# Fitting a minibinder to leucyl/phenylalanyl-tRNA–protein transferase

A tryptophan, perched on a strand amid loops, marks the site we are exploring today. It belongs to our target, leucyl/phenylalanyl-tRNA–protein transferase from Pseudomonadota. Every structure here is modelled, and every effect on binding comes from computation rather than experiment.

Here is the target: MAEIVFLRPDDPPDAFPDPAMAATEPDGLLAVGGDLTPERLLAAYRHGIFPWYETGQPILWWSPDPRAVLIPSRLHVSRSLRRTLRSDRYRVSIDQAFESVIDGCANSRATSGTWITPEMRSAYLNLHELGYAHAVETWDGPELVGGLYGIALGGVFFGESMFSYATDASKVALVKLVRVVESRGFELIDCQVATRHLNSLGSELMPRADFVRVVRNLAPGTVNNGTWHEAPGRSSQLVPPPQKPARLHD

And our 94-residue starting binder: DEEEEEEEMEELVEQVIELAENLKEQLKKKDPKDFPPDFRKKFKKLTKKFLELLELFYNAPDDEIDELISEFFKLLTEYWYLMKEFRESLLDEE

The binder's first helix lies against target F6 and P58, while its third runs from target I4, past that tryptophan, W62, to H197. Each step makes substitutions in the binder and is compared with the incumbent, the best design so far.

## Step 1

We begin with K to D at position 74, R to H at 87 and L to V at 90. The set is predicted to be neutral, so the incumbent stays. Histidine gives up arginine's hydrogen bond to the backbone of target C105 but still rests on W115. Aspartate keeps target P26 and loses E25, while valine adds A110. These exchanges may balance out.

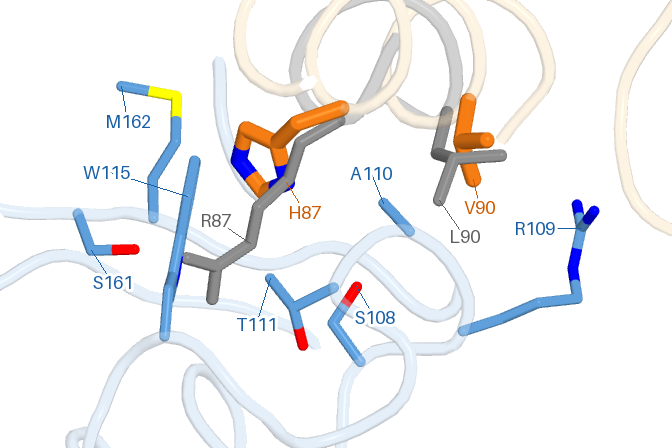
R to H at 87 and L to V at 90 near target R109, A110 and W115, with old side chains gray, new ones orange and target residues blue. Each close-up shows one of several predicted models, with close polar atoms joined by dashes; only those that persist from model to model count as bonds in the text.

## Step 2

Next come Q to M at position 15, M to G at 83 and F to M at 86. They are predicted to be strongly deleterious and are dropped. The original residues touched target F6, W115 and S112, respectively. The variant cannot be placed reliably, so we can only speculate that glycine weakens the third helix.

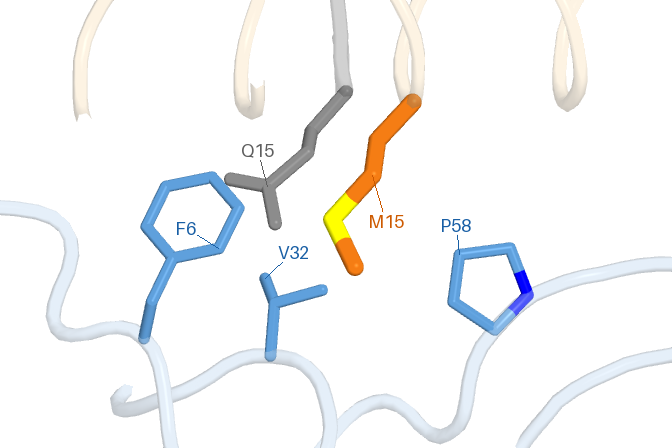
Q to M at 15, with target F6, V32 and P58.

## Step 3

Now take E to S at positions 78 and 93, with E to R at 94. The prediction is deleterious, and the incumbent stands. Binder E93 had a salt bridge with target R109, and E94 a hydrogen bond with S164. Removing those carboxylates could matter, but the variant's position is too uncertain to tell.

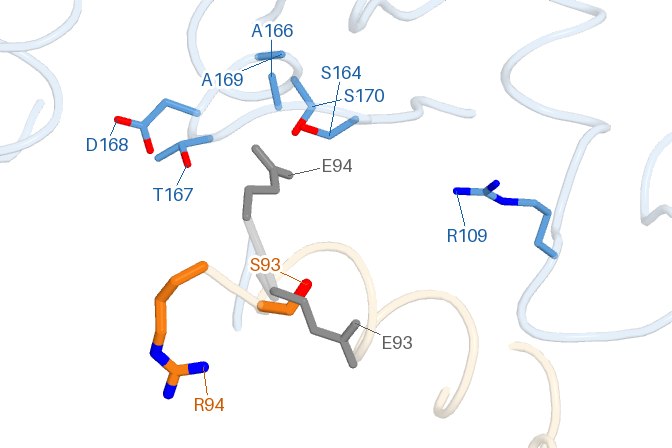
E to S at 93 and E to R at 94, with target R109, S164 and D168.

## Step 4

Here we have L to Q at position 12 and W to N at 80. This pair is predicted to be strongly beneficial and becomes the incumbent. Glutamine touches target F6, as leucine did. On the third helix, tryptophan lay against target W52 and W62; asparagine keeps W52 and hydrogen-bonds to Q57. The binder also shifts, bringing its F73 onto target F6. Perhaps a smaller, polar residue lets the helix settle better, though neither substitution is tested alone.

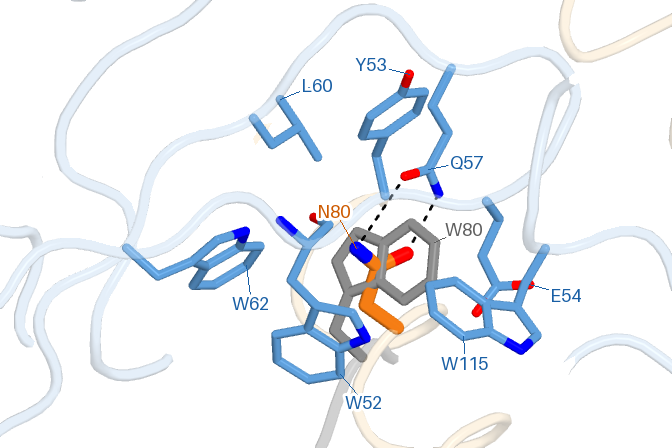
W to N at 80, with target W52, Q57 and W62.

## Step 5

Consider L to N at position 23 and L to V at 90. Together they are predicted to be deleterious, and neither is kept. Both residues at 23 merely graze target G56, and valine gains contact with A110. Binder D92 loses its hydrogen bond to target H197, but others appear, leaving the result largely unexplained.

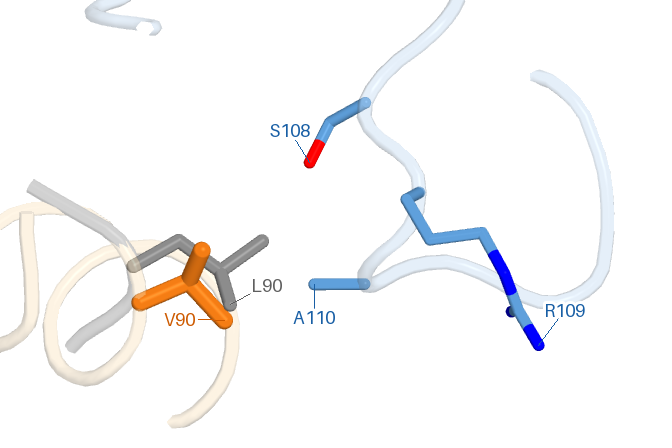
L to V at 90, with target S108, R109 and A110.

## Step 6

This step combines S to Y at position 70, F to Y at 73 and L to I at 90. A strongly deleterious effect is predicted, so we keep the incumbent. Binder Y70 newly reaches target A2 and I4, while I90 makes no lasting contact. Y73 retains phenylalanine's partners, target I4, F6, L29 and V32. Its hydroxyl may suit that oily patch poorly, although the three effects cannot be separated.

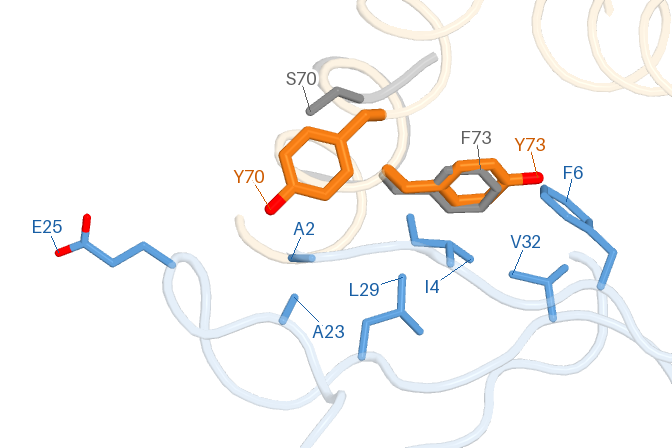
S to Y at 70 and F to Y at 73, with target I4, F6, L29 and V32.

## Step 7

We turn to Q to R at position 12, L to A at 90 and E to F at 94. The trio is predicted to be deleterious and is set aside. Arginine keeps target F6, and alanine has no steady partner. The once loosely engaged tail now presses phenylalanine against target L148, M162 and L198. The binder shifts, and its L91 loses target M162 and F163, suggesting that the new contacts displace useful ones.

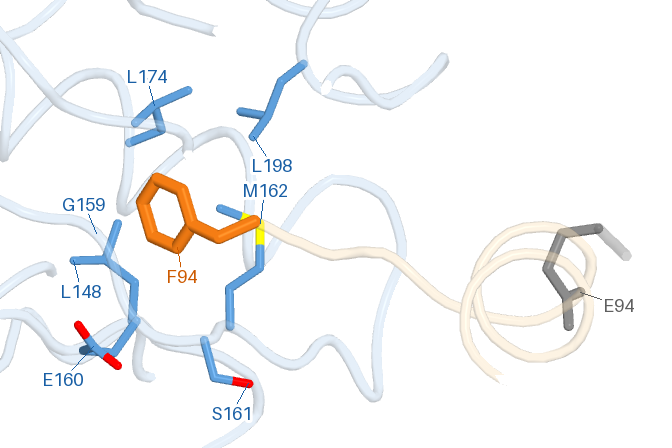
E to F at 94 near target L148, M162 and L198, with the old binder overlaid on the new pose.

## Step 8

What about L to I at position 23, D to P at 34 and E to N at 94? They are predicted to be strongly deleterious, and the incumbent holds. Of the original residues, only D34 had a firm contact, with target T111. Proline might distort that binder loop, but there is no dependable model of the complex to check.

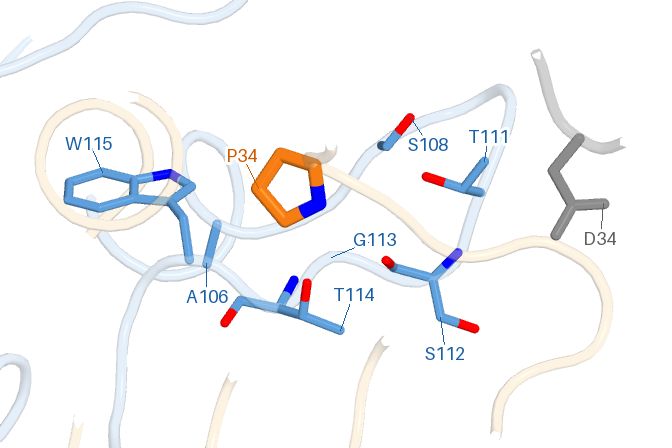
D to P at 34 near target T111 and S112, with the variant overlaid on the earlier pose.

## Step 9

With L to I at position 19 and F to L at 35, the prediction is neutral, and nothing is carried forward. Isoleucine, the same size as leucine, still meets target P58. Shrinking loop residue 35 forfeits target T111, apparently at little cost.

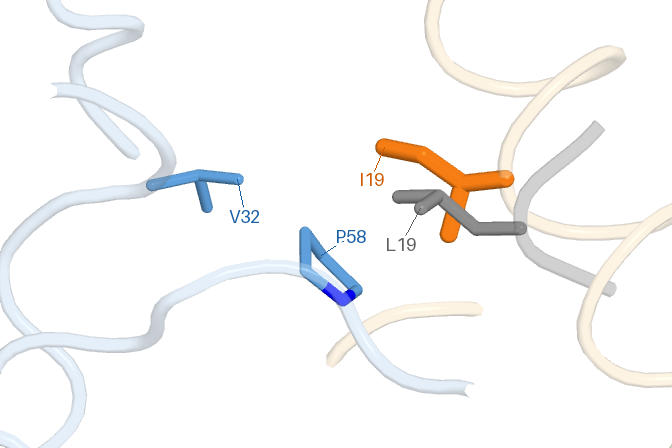
L to I at 19, with target V32 and P58.

## Step 10

Now we try L to W at position 19, N to D at 22 and E to D at 88. The combination is predicted to be beneficial and takes over as incumbent. Where leucine reached only target P58, tryptophan's broad ring also covers F6 and V32. On the third helix, the shorter aspartate adds hydrogen bonds to target T195 and the backbone of R196 and H197. Position 22 still only brushes target G56. Either the fuller packing or the new bonds could explain the gain.

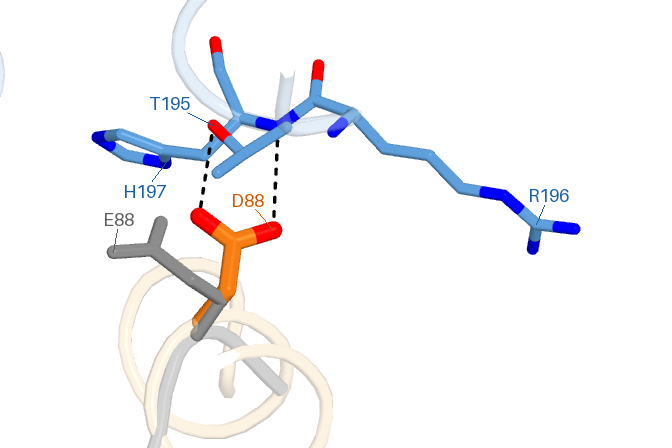
E to D at 88, with target T195, R196 and H197.

## Step 11

T to G at position 77 comes with E to N at 94. The pair is predicted to be neutral and is not adopted. Glycine all but loses target P26 and W62. Asparagine hydrogen-bonds to the backbone of target S164, where glutamate only skimmed T167, and this may compensate.

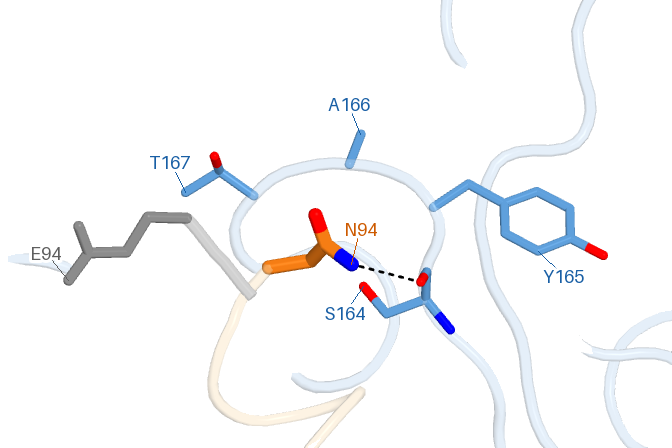
E to N at 94 near target S164 and A166, with the old binder overlaid on the new pose.

## Step 12

We pair K to L at position 84 with E to N at 94. Again the predicted effect is neutral, leaving the incumbent in place. Leucine keeps target W52 and V193 and adds T195, so lysine's hydrocarbon stretch may matter more than its charge. Asparagine bonds to target S164, but binder R87 loses its salt bridge with target E54.

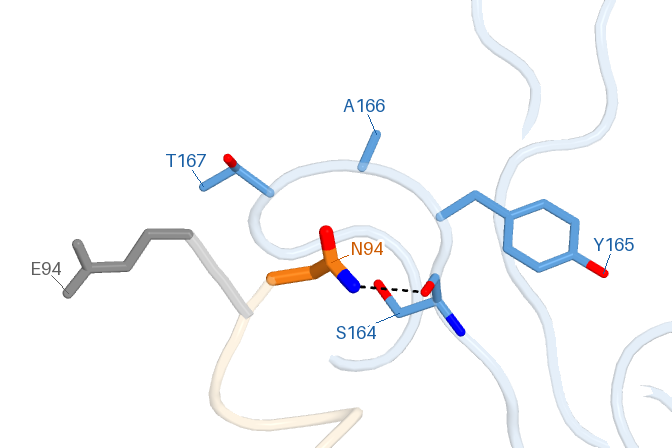
E to N at 94 near target S164 and Y165, with the old binder overlaid on the new pose.

## Step 13

L to V at position 90 joins E to N at 94. These are predicted to be neutral, and the incumbent remains. Valine trades target A110 for R109, and asparagine again finds S164. Both positions seem to allow some latitude.

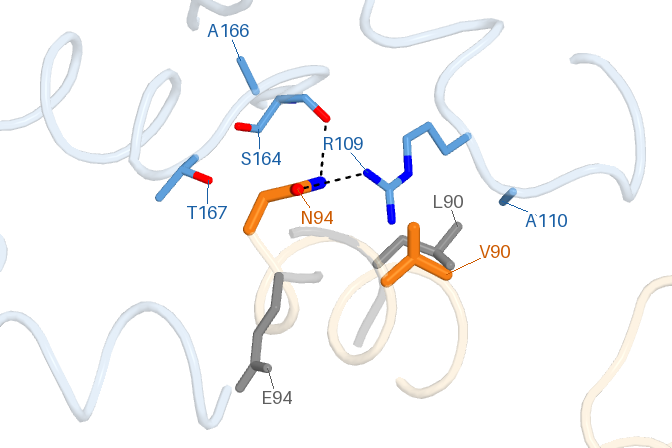
L to V at 90 and E to N at 94 near target R109 and S164, with the old binder overlaid on the new pose.

## Step 14

Take R to H at position 87, with E to N at 94. The prediction is neutral, so neither is retained. Histidine stays on target W115 and exchanges the E54 salt bridge for a hydrogen bond to the M162 backbone. Asparagine's bond to target S164 recurs, still without a predicted net gain.

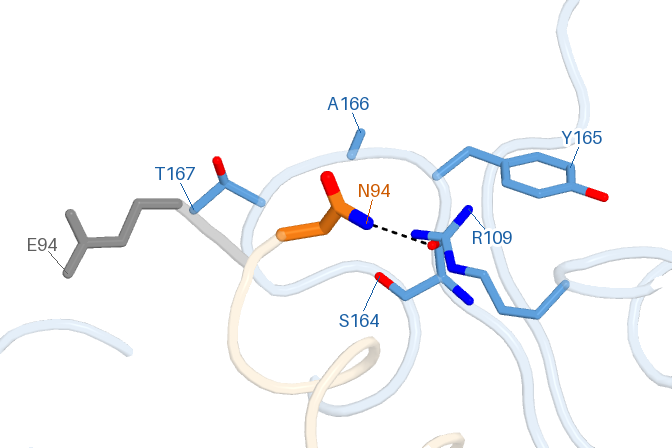
E to N at 94 near target S164 and T167, with the old binder overlaid on the new pose.

## What this target wants

The best design comes from step 10 and carries Q12, W19, D22, N80 and D88. It is predicted to bind far better than the start, with a confidently modelled interface.

Its sequence: DEEEEEEEMEEQVEQVIEWAEDLKEQLKKKDPKDFPPDFRKKFKKLTKKFLELLELFYNAPDDEIDELISEFFKLLTEYNYLMKEFRDSLLDEE

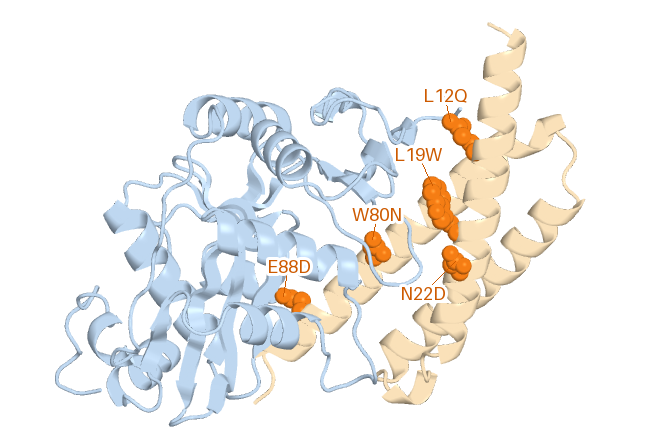
The final complex, with the target pale blue, the binder pale orange and side chains that differ from the start as orange spheres.

The predictions favor nonpolar rings at binder positions 19 and 73, covering the target patch around F6 and V32. They favor a small polar residue at 80, beside target W52 and Q57, and a short acid at 88, facing T195 through H197. Binder L76, Y81 and L91 supply further packing, while positions 84, 87 and 90 appear to tolerate some variation.

The designs that fare worse in prediction caution against tyrosines at 70 and 73, glycine at 83, proline at 34, and arginine or phenylalanine at 94. These lessons all come from grouped substitutions, so the contribution of each residue remains an inference.